# Designing a minibinder against ThiS

ThiS is a small bacterial sulfur carrier protein involved in making thiamine. The site considered here spanned several of its strands, the neighbouring loops and its C-terminal tail.

Target sequence: MEVTVKLFASLGKYLPPGAKRNETVMEIADDVSVDQLITQLNLPRELTHLVLINGIYIEPEKREKTTFSPGDEFAVFPPIAGG

The starting design was a helical minibinder of 86 residues: GIADVEKELIKLAEEFVKAVKNGDSAANKLFIKLRKLFQKYVKKISLKTFRKLYKILQEVSDNEVAGDRIKALFSLNPEKYKAVIQ

Modelled complex:
């Protein structure tokens, strides 16, 4: 299935080559979870703070079991500076 | 009631802005609380409260990460977002 992946601010460097600064469309397997996609993208877990599917916040404890639907928009924001 | 929710949203927004201005890492947990509450009640929040939240949160919209998060927050209700920008 196709999922639009948006990685904000400094996380943009984890997008595959050829992506626009903060966004790409990715082909993922049907049963890939949010947690598995974070792993596939090599995102440091300490930087995966605000995680959204279609603008809806996905709690850390739900990420292992939350999967995608075709055309979903996946967004990840790092922590706000400070601390 | 929705009035209690709207009061809590305003309080969280004010605490979030203060934390961002002070460089306080509590800003991150405060934003998650704000987003979860806003997301839950987004269809019920009045335009008046939406406008007040916008005004409060604009004080830190120049922080790159906070600004991006705030824009994503208000995009949950595009019509009210458009109304308060104009």
């Amino acid at each position: 299935m196709e999922v639009t992946v948006k990685l904000f601010a400094s996380l943009g460097k984890y997008l595959p080559p050829g992506a626009k600064r903060n966004e790409t469309v990715m082909e993922i397997a049907d049963d890939v979870s949010v947690d598995q996609l974070i792993t596939q993208l090599n995102l440091p877990r300490e930087l995966t703070h605000l995680v959204l599917i279609n603008g809806i916040y996905i709690e850390p404890e739900k990420r292992e079991k939350t999967t995608f639907s075709p055309g979903d928009e996946f967004a990840v924001f790092p922590p706000i500076a400070g601390g | 009631g929705i009035a209690d929710v709207e009061k809590e949203l305003i309080k969280l927004a004010e605490e979030f802005v203060k934390a961002v201005k002070n460089g306080d890492s509590a800003a991150n947990k405060l934003f998650i609380k704000l987003r979860k509450l806003f997301q839950k009640y987004v269809k019920k929040i009045s335009l008046k409260t939406f406008r007040k939240l916008y005004k409060i949160l604009q004080e830190v919209s120049d922080n790159e990460v906070a600004g991006d998060r705030i824009k994503a927050l208000f995009s949950l209700n595009p019509e009210k977002y458009k109304a308060v920008i104009q």

All structures and binding effects described here were computed rather than measured, and they may be mistaken. Each step made one substitution in the best design so far, called the reference, and was compared with it.

The binder met the target mainly through helices 2 and 4. Helix 2 ran past target His49, Leu50, Leu52 and the stretch from Gly55 to Glu59. Helix 4 faced target Phe8, Ala9, Phe77 and Pro78, and both helices touched target Ile80.

## Around target Phe77 and Ile80

The first step, D68S, left predicted binding unchanged relative to the reference. In helix 4, Asp68 had rested against target Phe8 and Phe77, and the smaller serine did the same. The negative charge therefore seemed dispensable beside these aromatic rings. The starting design remained the reference.

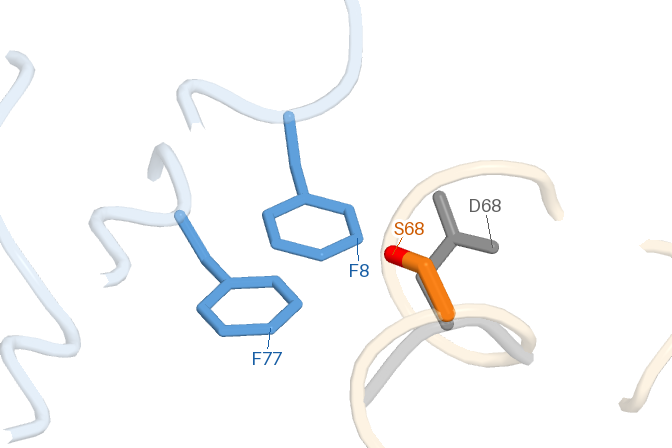
D68S beside target Phe8 and Phe77, with the old side chain in gray, the new one in orange and target residues in blue. Here and below, any dashes link polar atoms that lie close in one sampled model; some don't hold up in repeat predictions, and the text doesn't count them.

Upon A66V, the complex was predicted to form about as readily. Ala66, in helix 4, had only grazed target Ile80. Valine made fuller contact, and binder Arg35 also reached target Tyr57. The added contact brought no evident benefit, and alanine stayed.

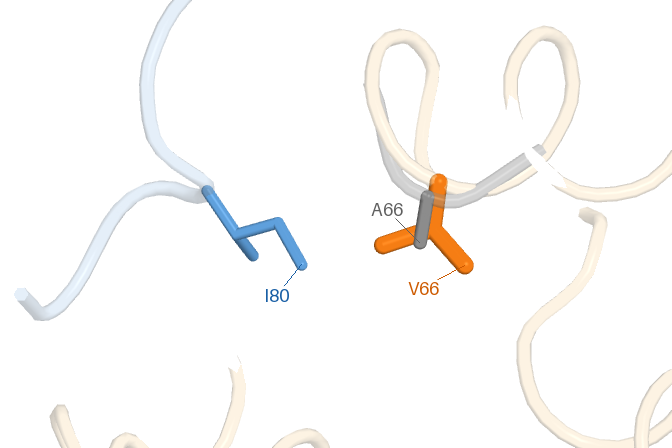
A66V next to target Ile80.

Per the model, F31V probably did not alter affinity. Phe31, in helix 2, had leaned on target Leu50, whereas valine merely brushed target His49 and Ile80. Binder Arg35 gained contact with target Leu50 and Tyr57, and binder Asn28 gained a backbone hydrogen bond to target His49, which may have offset the missing ring. The substitution was not kept.

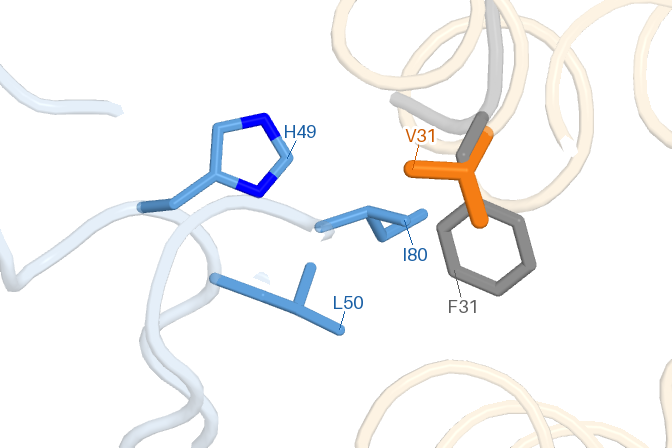
F31V with target His49, Leu50 and Ile80.

According to the prediction, N63G made the binder no better or worse at holding the target. Asn63, in a loop, had lightly touched target Ile80, and glycine made no lasting contact. The backbone hydrogen bond from binder Asn28 to target His49 appeared here too. The Asn63 side chain seemed to contribute little, and the reference stood.

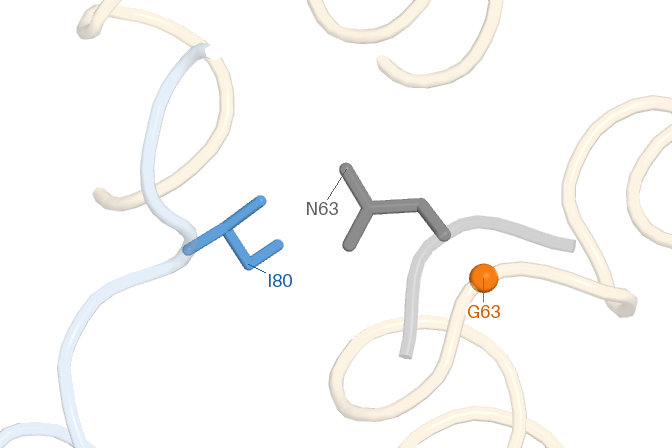
N63G near target Ile80.

The complex with the binder bearing A27Y was likely far looser than with the reference. Ala27, in helix 2, had sat just within reach of target Ile80. With tyrosine there, the binder could not be placed reliably on the target. The large ring may have crowded the target's tail, and it was discarded.

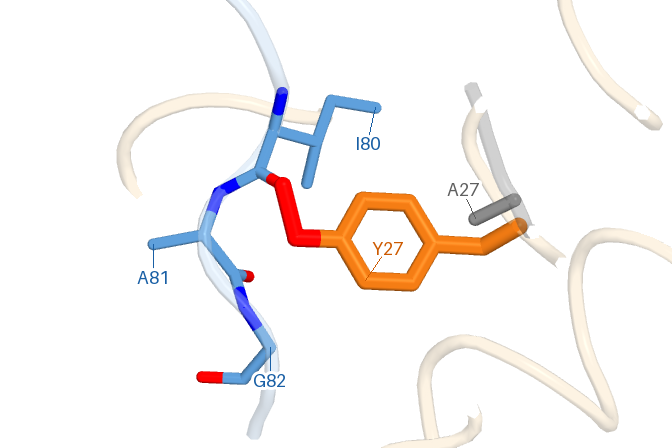
A27Y beside target Ile80, Ala81 and Gly82.

## Helix 1 and the face of helix 4

For K18E, predicted binding was essentially unchanged. Neither lysine nor glutamate at this helix 1 position made sustained contact with the target, which plausibly explained why even a charge reversal mattered so little. Lys18 stayed.

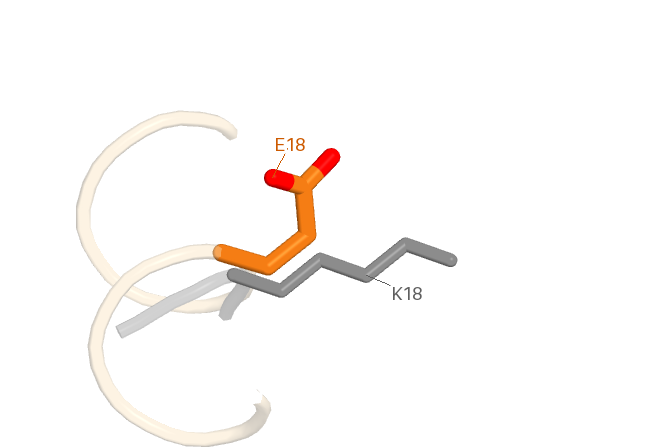
K18E, with no target residue close enough to be drawn.

Upon E64F, the complex was predicted to form less readily. Glu64, in helix 4, had lain against target Ala9, while the phenylalanine variant had no dependable binding arrangement. A rigid, nonpolar ring may have fitted this loop less well than a flexible, polar chain, but no new contacts were available to test that idea. Glutamate was retained.

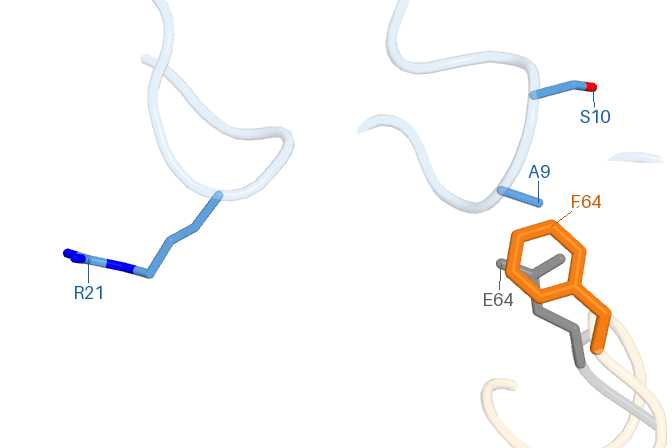
E64F near target Ala9, Ser10 and Arg21.

Per the model, L76F probably lowered affinity. Leu76, in helix 4, had nestled against target Gly55, and with phenylalanine the binder's placement became uncertain. Glycine lets a neighbour approach the backbone closely, so the larger ring may have lacked room. Leucine stayed.

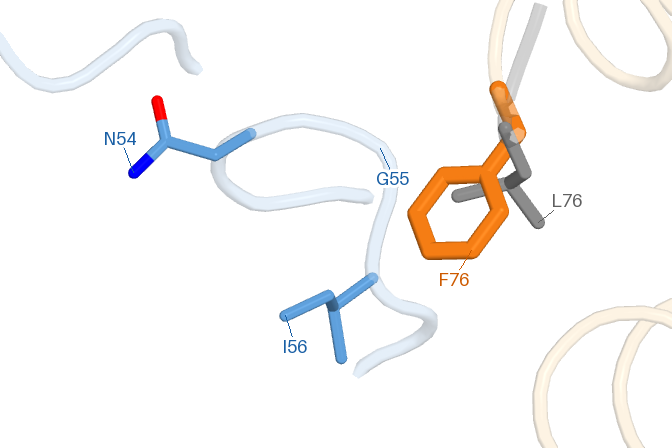
L76F facing target Asn54, Gly55 and Ile56.

According to the prediction, D68Q made the binder better at holding the target. Glutamine preserved the aspartate's contacts with target Phe8 and Phe77 and added a hydrogen bond to the backbone of target Ala9. Since serine had removed the charge without benefit, the gain probably came from the reach of the longer amide side chain. This design became the reference.

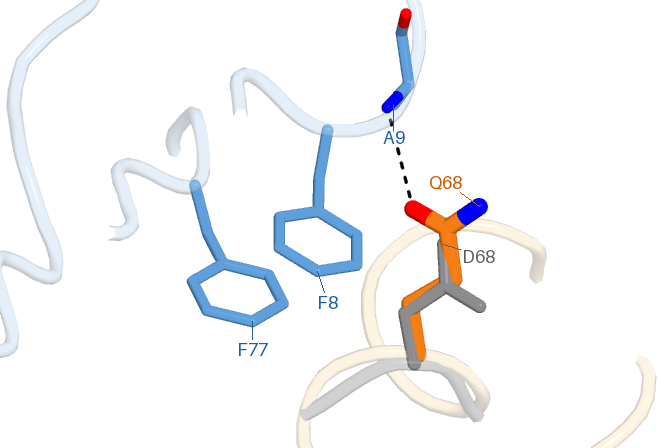
D68Q with target Phe8, Ala9 and Phe77.

## The target's leucine patch and tail

The complex with the binder bearing R35M was likely tighter than with the reference. Arg35, in helix 2, had lain across target Leu50 and Leu52 and hydrogen-bonded to the backbone of target Gly55. Methionine gave up that bond but still touched both leucines. An uncharged side chain presumably suited this greasy patch better, since burying a charge is costly. Met35 joined Gln68 in the new reference.

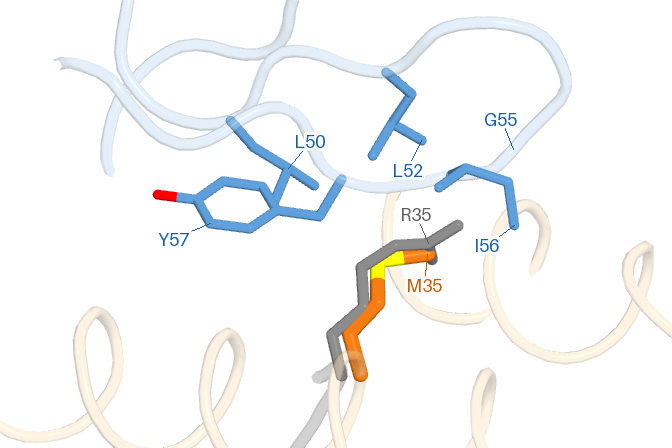
R35M among target Leu50, Leu52, Gly55, Ile56 and Tyr57.

With N28I, predicted binding was greatly weakened. Asn28, in helix 2, had fitted against target His49, Pro79 and Ile80 and hydrogen-bonded to the Ile80 backbone. The isoleucine variant yielded no trustworthy arrangement of the complex. Its branched, nonpolar side chain could not supply that bond and may also have fitted poorly, so it was dropped.

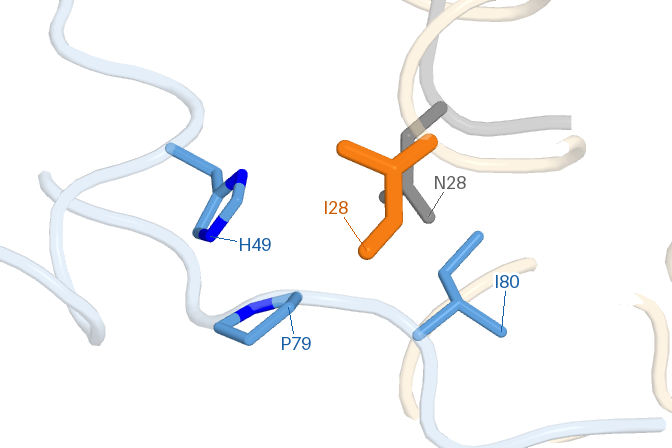
N28I against target His49, Pro79 and Ile80.

Upon V65L, the complex was predicted to form less readily. Leucine at this helix 4 position kept the valine's contacts with target Pro78 and Ile80 and also reached Ala9, while binder Asn28 gained a backbone hydrogen bond to target His49. However, binder Glu64 lost touch with target Ala9, and the hydrogen bonds from binder Gln68 to target Ala9 and from binder Arg69 to target His49 disappeared. The extra bulk apparently displaced its neighbours, and valine stayed.

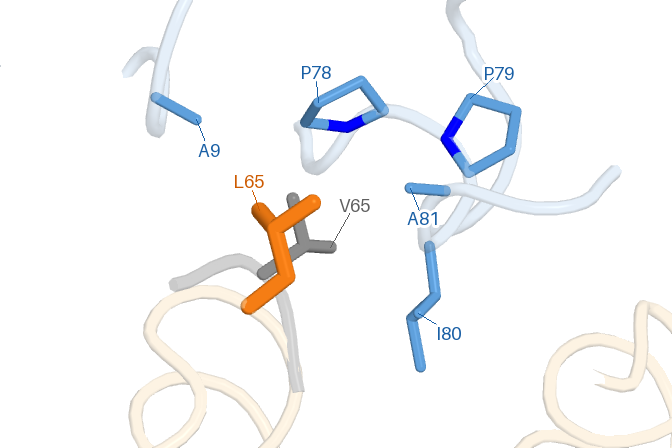
V65L with target Ala9, Pro78, Pro79, Ile80 and Ala81.

Per the model, G23Y probably did not alter affinity. Gly23, in a loop, had skimmed target Gly82 and Gly83. The tyrosine variant formed a hydrogen bond between its backbone and that of target Gly83. A bond to the presumably mobile tip of the tail may have been worth little, and the reference was unchanged.

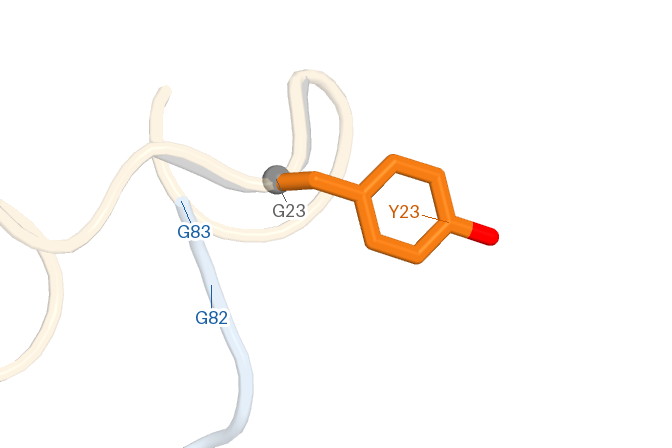
G23Y by target Gly82 and Gly83.

According to the prediction, N28Q made the binder worse at holding the target. Glutamine retained the hydrogen bond to the target Ile80 backbone and the contacts with Pro79 and Ile80, but lost the asparagine's contact with target His49. Together with the larger setback from isoleucine, this suggested that the position needed both a polar group and the compact shape of asparagine, which was kept.

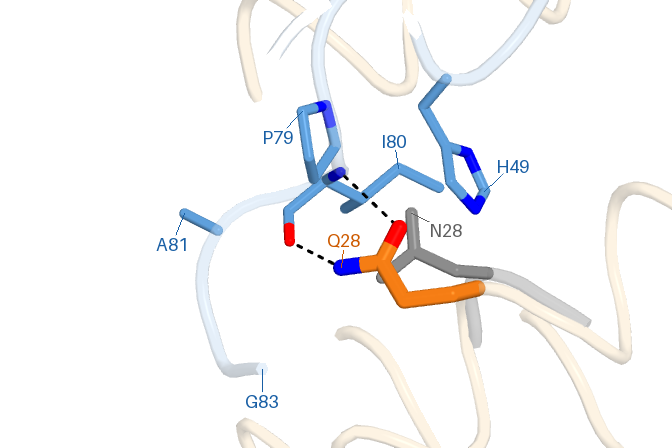
N28Q with target His49, Pro79, Ile80, Ala81 and Gly83.

## Around target Leu52 and Tyr57

The complex with the binder bearing Q39M was likely looser than with the reference. Gln39, in helix 2, had touched target Ile56 and hydrogen-bonded to the backbone of target Tyr57. Methionine contacted both residues but lacked the bond. Nonpolar contact seemed a poor exchange for satisfying that backbone group, and glutamine stayed.

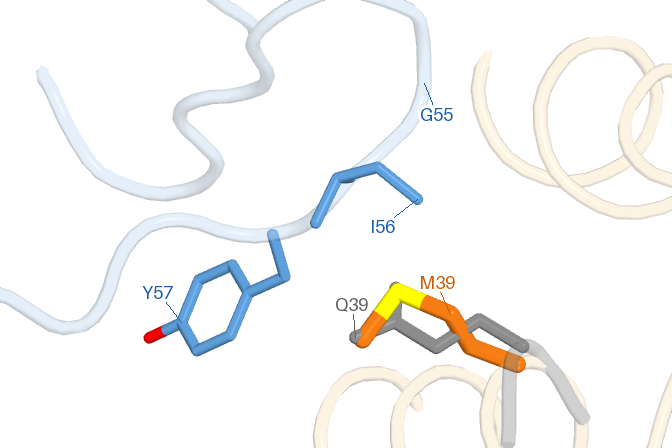
Q39M beside target Gly55, Ile56 and Tyr57.

For A72G, predicted binding was much weaker than for the reference. The methyl group of Ala72, in helix 4, had rested on target Phe77, and glycine had no persistent contact. Removing the methyl probably left a gap, and glycine may also have destabilised the helix. The substitution was rejected.

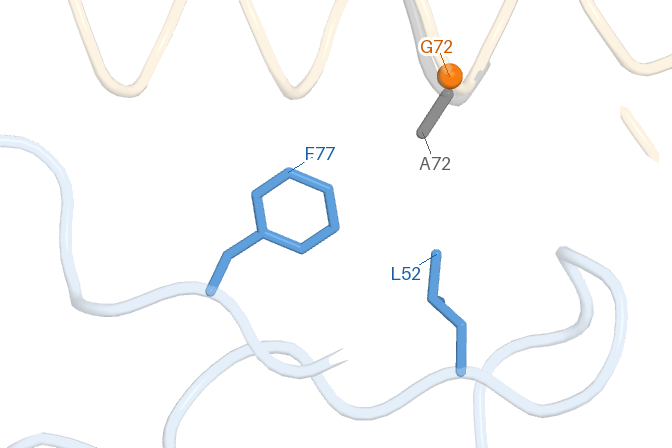
A72G facing target Leu52 and Phe77.

Upon A72K, the complex was predicted to form less readily. Lysine maintained the contact with target Phe77, reached target Leu52 and formed a salt bridge with target Glu73. These added contacts did not explain the decline, although fitting a long, charged chain between nonpolar residues may have been costly. With both alternatives faring worse, alanine appeared well matched to the space and was kept.

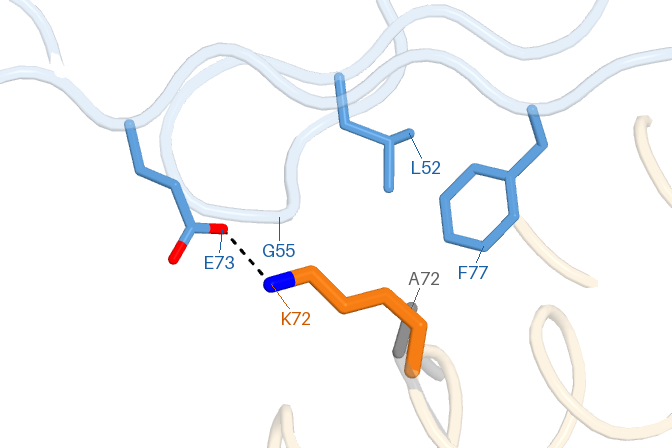
A72K with target Leu52, Gly55, Glu73 and Phe77.

Per the model, M35Y probably boosted affinity. Methionine had touched target Leu50 and Leu52. Tyrosine kept Leu52, added target Gly55 and Tyr57, and restored the hydrogen bond to the Gly55 backbone, although both it and binder Phe31 lost contact with target Leu50. Tyrosine seemed to combine the uncharged surface of methionine with the hydrogen bonding of the original arginine, and it was carried forward.

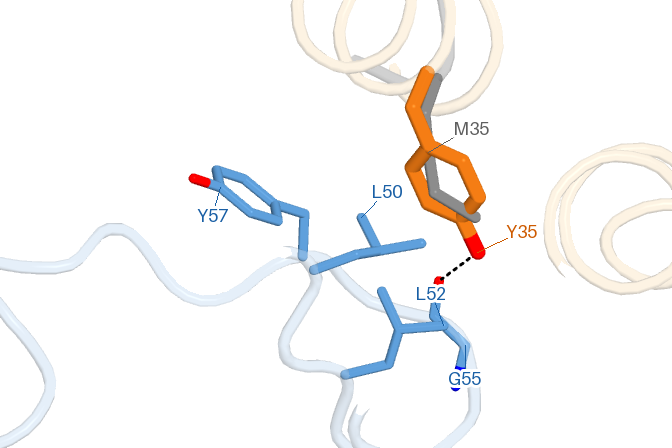
M35Y with target Leu50, Leu52, Gly55 and Tyr57.

## The whole interface

The best design differed from the start by D68Q and R35Y, the latter reached by way of methionine. It was predicted to bind far better than the starting design, with a confidently modelled interface.

Final sequence: GIADVEKELIKLAEEFVKAVKNGDSAANKLFIKLYKLFQKYVKKISLKTFRKLYKILQEVSDNEVAGQRIKALFSLNPEKYKAVIQ

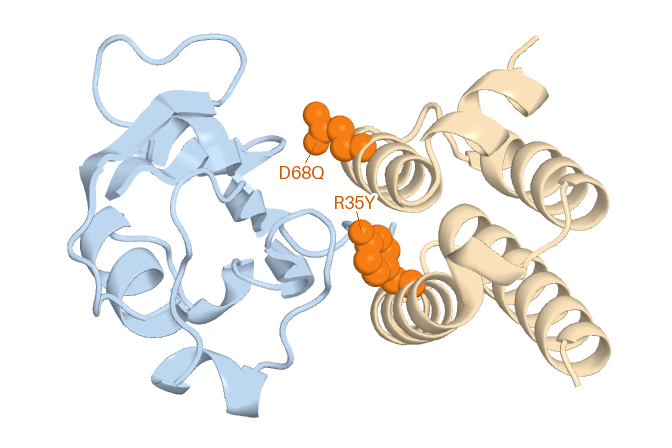
The final complex, with the target in pale blue, the binder in pale orange and the side chains that differ from the start as orange spheres.

## What ThiS wanted from a binder

The predictions favored side chains that fitted the target's nonpolar surface while hydrogen-bonding to its backbone. Binder Asn28 bonded to target Ile80, Tyr35 to Gly55, Gln39 to Tyr57 and Gln68 to Ala9. Of the residues tried, position 28 did best with a short amide, 39 and 68 with a longer one, and 35 with an uncharged ring bearing a hydroxyl.

They also favored modestly sized nonpolar residues at close contacts: binder Val65 against target Pro78 and Ile80, Ala72 against Phe77, and Leu76 against Gly55. Binder Phe16, Ile32, Lys36 and Arg69 contributed further contacts, including a salt bridge from Lys36 to target Glu59 and hydrogen bonds from Arg69 to target His49 and the Pro78 backbone. These positions were never varied, so their preferences remained unknown.

The changes to avoid, by these predictions, were aromatic rings at binder positions 27, 64 and 76, extra bulk at 65, glycine or lysine at 72, and loss of the amide at 28 or 39. The substitutions tried at 18, 23, 31, 63 and 66 made little difference. Added contact alone did not reliably improve predicted binding, and size and polarity appeared to need matching to each part of the site.